# A nanobody against a PqqD family protein

The target is a PqqD family protein from Lactobacillales, or possibly one domain of it: MFELLLDTEFLTFSDQAVLVKEGYIFEINETGEEIIRMIIKGNDIDDIKLYLFEKFNVVDKHELDNDVDNFVEFLLKNELARRVL

The starting binder is a nanobody (VHH): QVQLVESGGGSVQAGGSLRLSCAASGNISSIKTFGWFRQAPGKEREGVAALLTPFNIKYYADSVKGRFTVSLDNAKNTVYLQMNSLKPEDTALYYCAASTEVTSLWTDSVDDWDYWGQGTQVTVSA

Co-folded model of the target and the binder:
């Protein structure tokens, strides 16, 4: 399970979602925004993958799963989120 | 392996625009992150913009935010840096970089990047 770090801000300006960490701003797309909202609500990665698979009528589940894994890795590598027990 | 070839550099007066291109070839399906770096004479190489391919996550250094835009054309395997409202302090050798791993987008560390182009010069006169 994952959570945003305490000093990570999630903001939306004129339909552009961003993550902010120590003054650094990361623009994210609509799918990334959905992932962040699900993390904030306490969903784990498997819940997120299932939700996106169903919502977007995805043809290639393997590609979707890899994309979600890479997004989570981005959050971890950029100190925007952490794993929780 | 991966080859990166930059183009589009040149000379322009302050307030002008340039678009840099970075054509990627080789084993490009393994690339997860693209970055643009620059190095002015006598200074260290610094990150300018980055793009993570799965969700088009974009990062810009504070000095270029609002003026520069990074983008990727998957059909051409080409990364672009659109530079608007150029200032003399933007004068530098600009490098394209790529990594097969998800990188930290906001650090200036060049060690996290696996492939580098040769650079293209941008000169902005007052």
């Amino acid at each position: 399970m994952f959570e945003l770090l305490l000093d990570t801000e999630f903001l939306t300006f004129s339909d552009q979602a961003v993550l902010v960490k120590e003054g650094y701003i990361f623009e994210i797309n609509e799918t990334g925004e959905e992932i962040i909202r699900m993390i904030i609500k306490g969903n784990d990665i498997d819940d997120i993958k299932l939700y996106l698979f169903e919502k977007f009528n995805v043809v290639d589940k393997h590609e979707l799963d890899n994309d979600v894994d890479n997004f989570v890795e981005f959050l971890l590598k950029n100190e925007l989120a952490r794993r929780v027990l | 392996q991966v080859q990166l070839v930059e183009s589009g550099g040149g000379s322009v007066q302050a307030g002008g625009s340039l678009r840099l291109s970075c054509a990627a070839s080789g084993n490009i399906s393994s690339i997860k992150t693209f970055g643009w770096f620059r190095q002015a004479p006598g200074k260290e190489r610094e990150g300018v913009a980055a793009l993570l391919t799965p969700f088009n996550i974009k990062y810009y250094a504070d000095s270029v935010k609002g003026r520069f835009t990074v983008s990727l054309d998957n059909a051409k395997n080409t990364v672009y840096l659109q530079m608007n409202s150029l200032k003399p302090e933007d004068t530098a050798l600009y490098y394209c970089a790529a990594s097969t791993e998800v990188t930290s987008l906001w650090t200036d560390s060049v060690d996290d990047w696996d492939y580098w182009g040769q650079g293209t010069q941008v000169t902005v006169s007052a």

The site has a strand side, from target Tyr24 to Glu27, and a helical side that includes Phe71, Phe74, Lys77 and Asn78. The nanobody's CDR2 bridges the two, pairing the backbone of its Lys58 with that of target Glu27 and setting hydrophobic side chains against the helices. CDR3 follows the target helix from Asn70 to Asn78 and reaches back to the strand.

Residues are numbered sequentially along each chain, not by an antibody scheme. Each variant is compared with its parent, the best design so far. All structures and effects on binding are predictions rather than measurements, and they may be mistaken.

## CDR3 and the target's aromatic strand

The first variant changes serine 104 to aspartate in CDR3, and the modelled interface deteriorates sharply. The serine only grazes target Lys77 and Asn78. A carboxylate beside a lysine looks attractive, but this variant cannot be placed reliably on the target. The cost of stripping water from a charge may be responsible, though no contacts are available to confirm it.

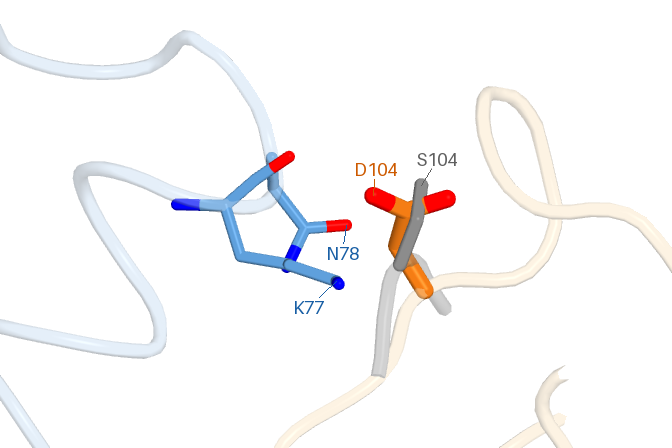
Serine 104 to aspartate, with the old side chain in gray, the new one in orange, and target Lys77 and Asn78 in blue. Here and below, any dashes link polar atoms that lie close in one sampled model; some don't hold up in repeat predictions, and the text doesn't count them.

With tyrosine 59 to glutamine in CDR2, the modelled interface deteriorates. The tyrosine rests against target Tyr24 and Phe26, whereas the variant has no dependable binding position. A narrow, flexible amide is probably a poor substitute for a ring on this aromatic surface.

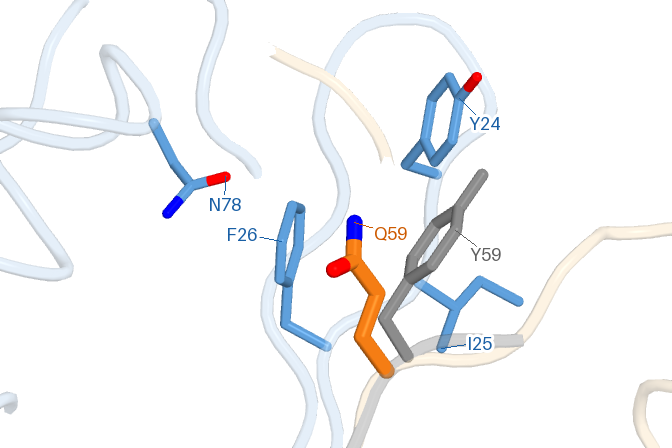
Tyrosine 59 to glutamine, beside target Tyr24, Ile25, Phe26 and Asn78.

Mutating tryptophan 106 to arginine in CDR3 makes the modelled interface deteriorate. The indole lies against target Tyr24, Phe26 and Asn78, and with arginine the arrangement of the complex becomes uncertain. This parent seems to depend on the broad ring to stay seated.

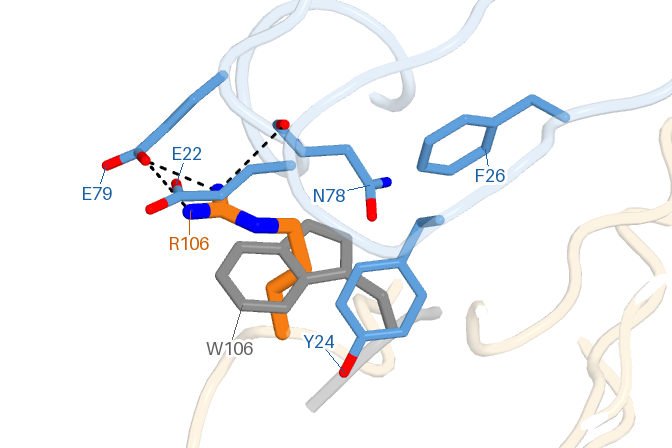
Tryptophan 106 to arginine, with target Glu22, Tyr24, Phe26, Asn78 and Glu79.

Serine 104 to leucine leaves the modelled interface essentially unchanged. Leucine makes fuller contact with target Lys77 and Asn78 than serine does, but covering this polar edge with hydrocarbon apparently earns little. The parent keeps its serine.

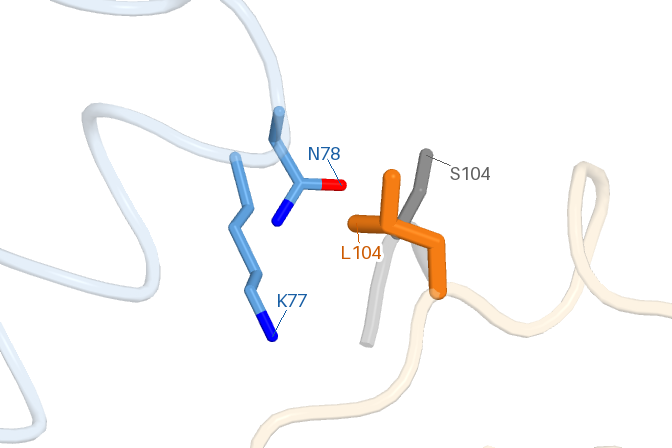
Serine 104 to leucine, next to target Lys77 and Asn78.

## The loops over the helical face

In CDR2, leucine 52 to phenylalanine yields a modelled interface about level with the parent's. Leucine touches target Phe74, and the ring extends to Asn70 and Phe71 as well. Among other shifts, binder Tyr60 gains a backbone hydrogen bond with target Ile25, while binder Thr103 loses its bond to target Asn78 and binder Leu105 leaves target Phe26 and Phe74. Gains around CDR2 appear to cancel losses in CDR3, and the mutation is not kept.

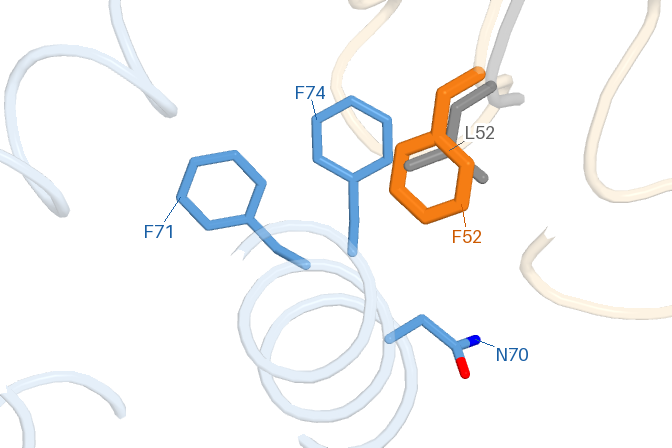
Leucine 52 to phenylalanine, with target Asn70, Phe71 and Phe74.

When phenylalanine 55 to leucine is combined with leucine 105 to glutamate, the modelled interface deteriorates. The parent's Phe55, in CDR2, sits among target Thr31, Ile35, Asp67, Val68 and Phe71, while its Leu105, in CDR3, covers target Phe26 and Phe74. The variant finds no convincing orientation. Leucine may underfill the pocket, or glutamate may suit the aromatic surface badly, and the two effects cannot be separated.

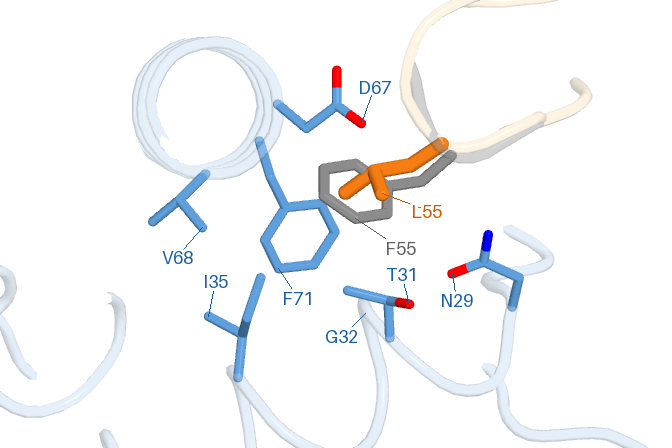
Phenylalanine 55 to leucine, among target residues including Thr31, Ile35, Val68 and Phe71.

The next variant pairs phenylalanine 55 to tyrosine with leucine 105 to phenylalanine, and the modelled interface deteriorates severely. Its geometry is too uncertain for contacts to be read. Tyrosine would bring a hydroxyl into the largely nonpolar pocket, and the new ring at 105 could crowd target Phe26 and Phe74. Either might be enough.

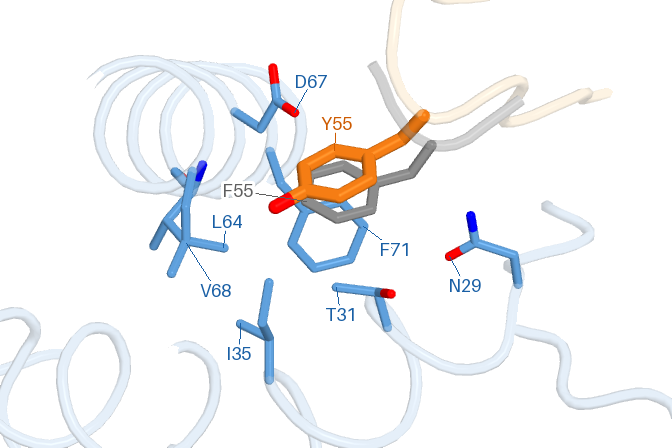
Phenylalanine 55 to tyrosine, among target residues including Ile35, Leu64, Asp67, Val68 and Phe71.

Lysine 32 to leucine in CDR1, together with phenylalanine 55 to arginine, brings a large deterioration of the modelled interface. The parent's lysine leans on target Asn70, but neither new side chain can be located with confidence. Burying arginine beside target Ile35 and Phe71 is a plausible cause, although the CDR1 mutation may contribute.

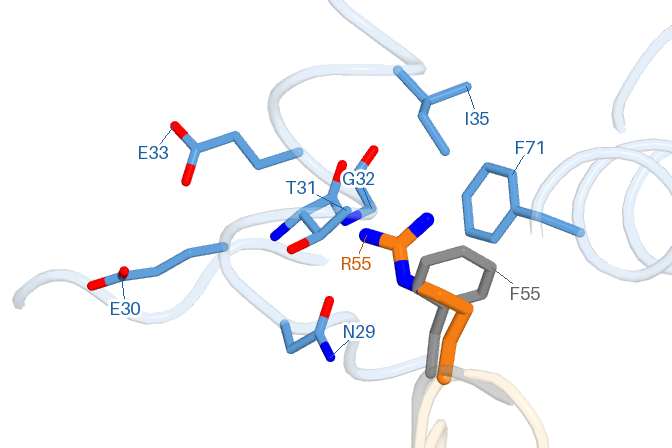
Phenylalanine 55 to arginine, with the variant laid onto the parent's pose near target Asn29, Thr31, Glu33, Ile35 and Phe71.

With proline 54 to lysine and phenylalanine 55 to asparagine, the modelled interface deteriorates. The proline contacts target Asp67, so lysine might in principle form a salt bridge, but no well-defined complex emerges. The pair removes both a backbone restraint and the ring that fills the pocket, and either loss could matter.

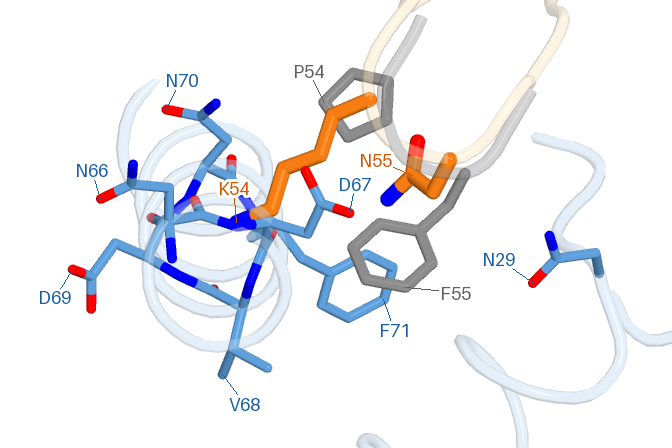
Proline 54 to lysine and phenylalanine 55 to asparagine, superposed on the parent's pose near target Asn29, Asp67, Val68 and Phe71.

Changing threonine 103 to histidine in CDR3 causes the modelled interface to deteriorate greatly. The threonine hydrogen-bonds to target Asn78 through its backbone, and the variant has no reliable placement. Histidine offers the same backbone groups, so the contacts do not explain the result. An altered loop shape is one possibility.

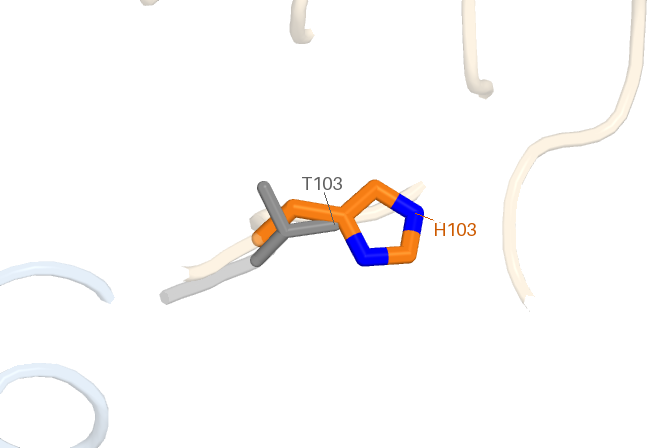
Threonine 103 to histidine, with no target residue close enough to be drawn.

## Around target Phe74

On mutating isoleucine 57 to valine in CDR2, the modelled interface improves greatly. Valine touches the same target residues, Ile28, Phe71 and Phe74, with one carbon fewer, and binder Ser104 gains a hydrogen bond to the backbone of target Lys77. Perhaps the smaller side chain lets the nanobody settle more comfortably while keeping this patch hydrophobic. This variant becomes the parent.

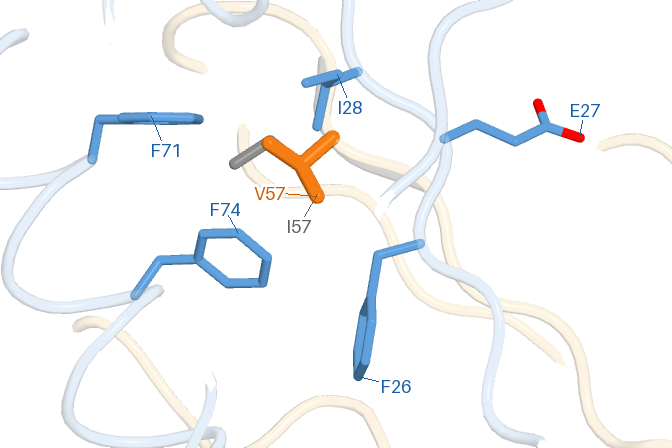
Isoleucine 57 to valine, with target Phe26, Glu27, Ile28, Phe71 and Phe74.

Leucine 52 to tryptophan makes the modelled interface deteriorate sharply. The indole keeps the contact with target Phe74 and adds Phe26, and binder Lys32 gains a salt bridge with target Glu73. However, binder Phe55 loses touch with target Val68, and binder Val102 gives up both target Asn70 and a backbone hydrogen bond to Lys77. Since phenylalanine is tolerated here in the starting design, tryptophan may exceed the available room and displace its neighbours.

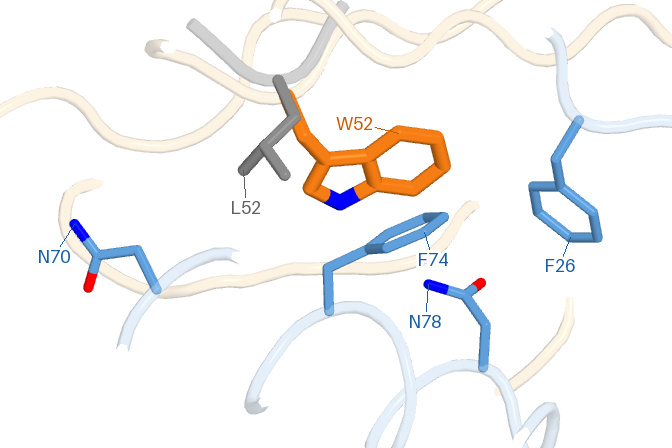
Leucine 52 to tryptophan, beside target Phe26, Asn70, Phe74 and Asn78.

In CDR3, valine 102 to phenylalanine comes with serine 104 to glycine, and the modelled interface deteriorates severely. The valine lies along target Asn70, Glu73 and Phe74, and both parent residues hydrogen-bond to target Lys77. The variant's position is unresolved. The ring may be too bulky against the helix, glycine may loosen the loop, or both.

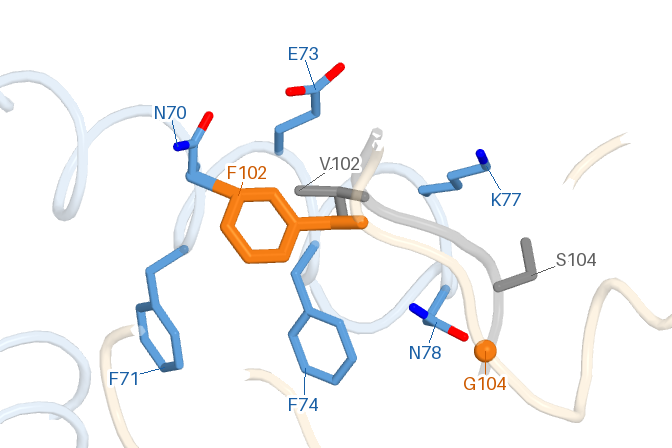
Valine 102 to phenylalanine and serine 104 to glycine, with target residues including Asn70, Glu73, Phe74 and Lys77.

## CDR3 beside target Asn78

Tryptophan 106 to arginine is now made in the parent carrying Val57, and the modelled interface improves. Like tryptophan in this parent, arginine lies against target Tyr24 and Phe26 and hydrogen-bonds to Asn78, though it makes less contact with that asparagine. Its flat, charged end may interact favorably with the rings.

The surrounding hydrogen bonds rearrange: binder Val102 and Ser104 release target Lys77, and the backbone of binder Ser104 replaces that of Thr103 in bonding to target Asn78. Binder Tyr60 also meets target Glu27. The same mutation harms the starting design, so its value depends on position 57, perhaps through a change in seating. Arg106 is carried forward with Val57.

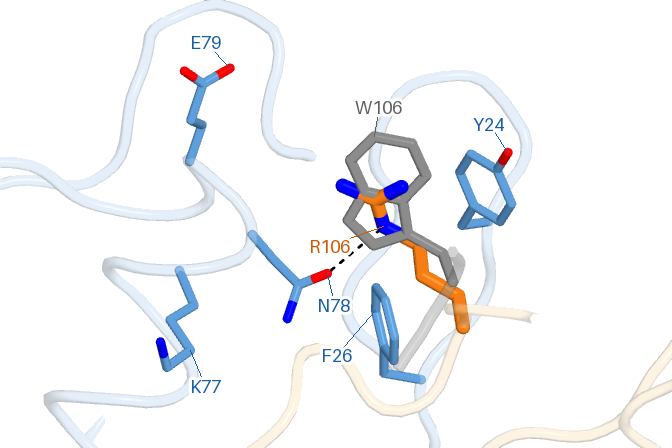
Tryptophan 106 to arginine, with target Tyr24, Phe26, Lys77, Asn78 and Glu79.

With threonine 103 to isoleucine, the modelled interface deteriorates by a wide margin. Neither residue does more than brush the target. Yet binder Ser104 and Arg106 lose their hydrogen bonds to target Asn78, while binder Val102 regains its bond to target Lys77. Taken with the histidine variant, this suggests that threonine helps shape CDR3.

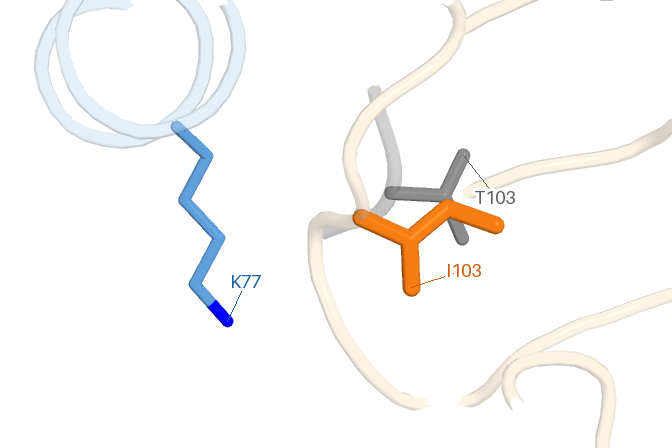
Threonine 103 to isoleucine, near target Lys77.

## The hydrophobic centre and its rim

Valine 57 to threonine produces a steep deterioration of the modelled interface. Threonine has nearly the same shape but swaps a methyl for a hydroxyl, and it retains target Phe74 while losing Ile28 and Phe71. New backbone hydrogen bonds form to target Gly23 and Ile25, but binder Ser104 and Leu105 lose their respective holds on target Asn78 and Phe74. The position appears to need a nonpolar side chain as well as a compact one.

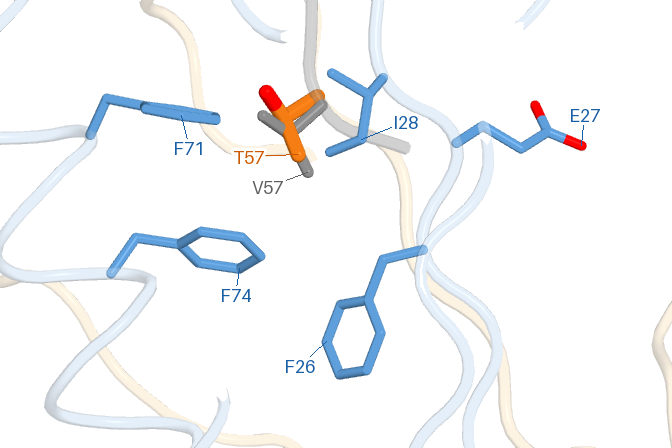
Valine 57 to threonine, with target Phe26, Glu27, Ile28, Phe71 and Phe74.

When asparagine 56 to glutamine in CDR2 accompanies tryptophan 113 to tyrosine in CDR3, the modelled interface improves. Either amide at 56 only skims target Glu27 and Asn29, and neither ring at 113 makes lasting contact with the target. The contacts leave the gain unexplained, and neither mutation can be credited alone. Both pass into the parent.

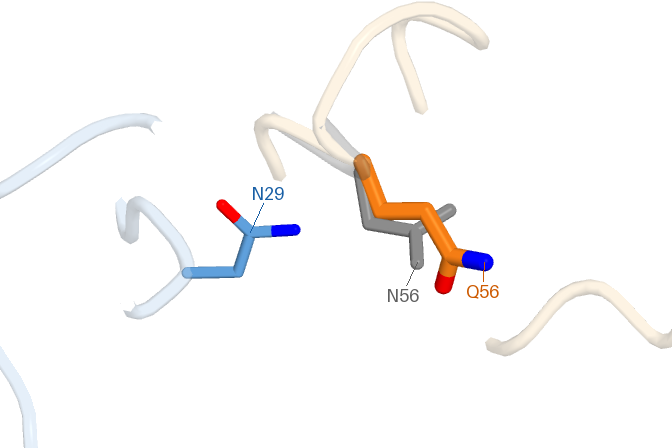
Asparagine 56 to glutamine, beside target Asn29.

After mutation of serine 104 to isoleucine, the modelled interface deteriorates. The residue exchanges its backbone hydrogen bond to target Asn78 for contact with Lys77. Binder Val102 and Thr103 recover backbone bonds to the helix, and binder Leu105 regains target Phe26, but these additions do not compensate. A side chain that branches so near the backbone may strain the loop, and serine stays.

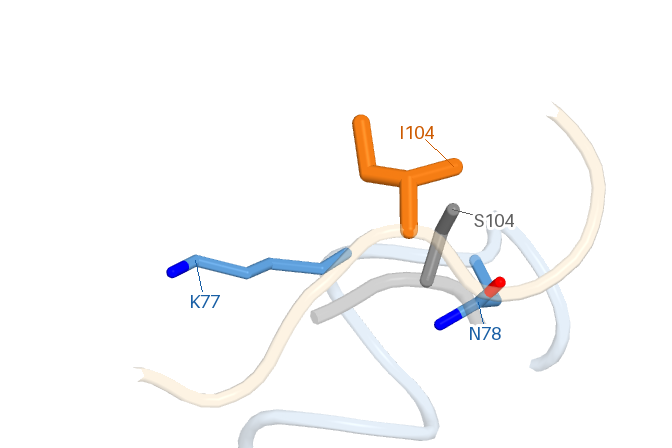
Serine 104 to isoleucine, next to target Lys77 and Asn78.

## The whole interface

The best design carries asparagine 56 to glutamine, isoleucine 57 to valine, tryptophan 106 to arginine and tryptophan 113 to tyrosine. Its modelled interface is greatly improved over the start and is predicted with confidence.

Its sequence is: QVQLVESGGGSVQAGGSLRLSCAASGNISSIKTFGWFRQAPGKEREGVAALLTPFQVKYYADSVKGRFTVSLDNAKNTVYLQMNSLKPEDTALYYCAASTEVTSLRTDSVDDYDYWGQGTQVTVSA

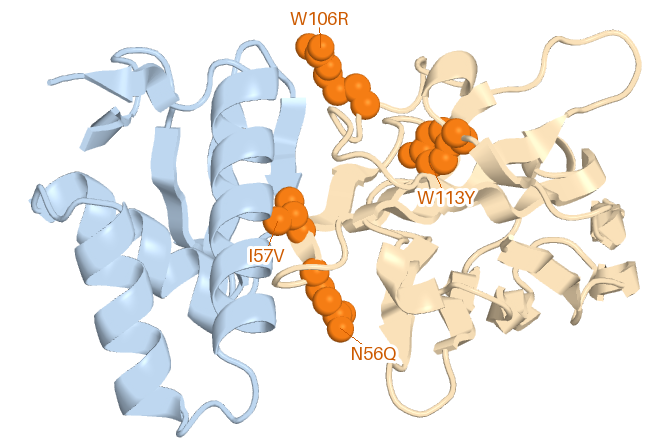
The final complex, with the target in pale blue, the binder in pale orange, and side chains that differ from the start as orange spheres.

The predictions favor a closely fitted hydrophobic centre over target Ile28, Phe71 and Phe74. On the binder, that means valine at 57 rather than the larger isoleucine or polar threonine, and leucine or phenylalanine at 52 rather than tryptophan. Binder Phe55 fills the adjoining pocket, while Val102 and Leu105 cover the helix. All three look worth keeping, although they are only ever mutated in pairs of changes.

Along the target strand, the predictions favor an aromatic side chain at binder 59, next to the backbone pairing made by Lys58. Position 106 suits a flat group against target Tyr24 and Phe26, with arginine preferred only once Val57 is present. Near target Lys77 and Asn78, no replacement tried betters the binder's small, polar Thr103 and Ser104. The changes to avoid are polarity or excess bulk in the hydrophobic centre, larger residues at 103, and aspartate or isoleucine at 104, even where a mutation adds contacts.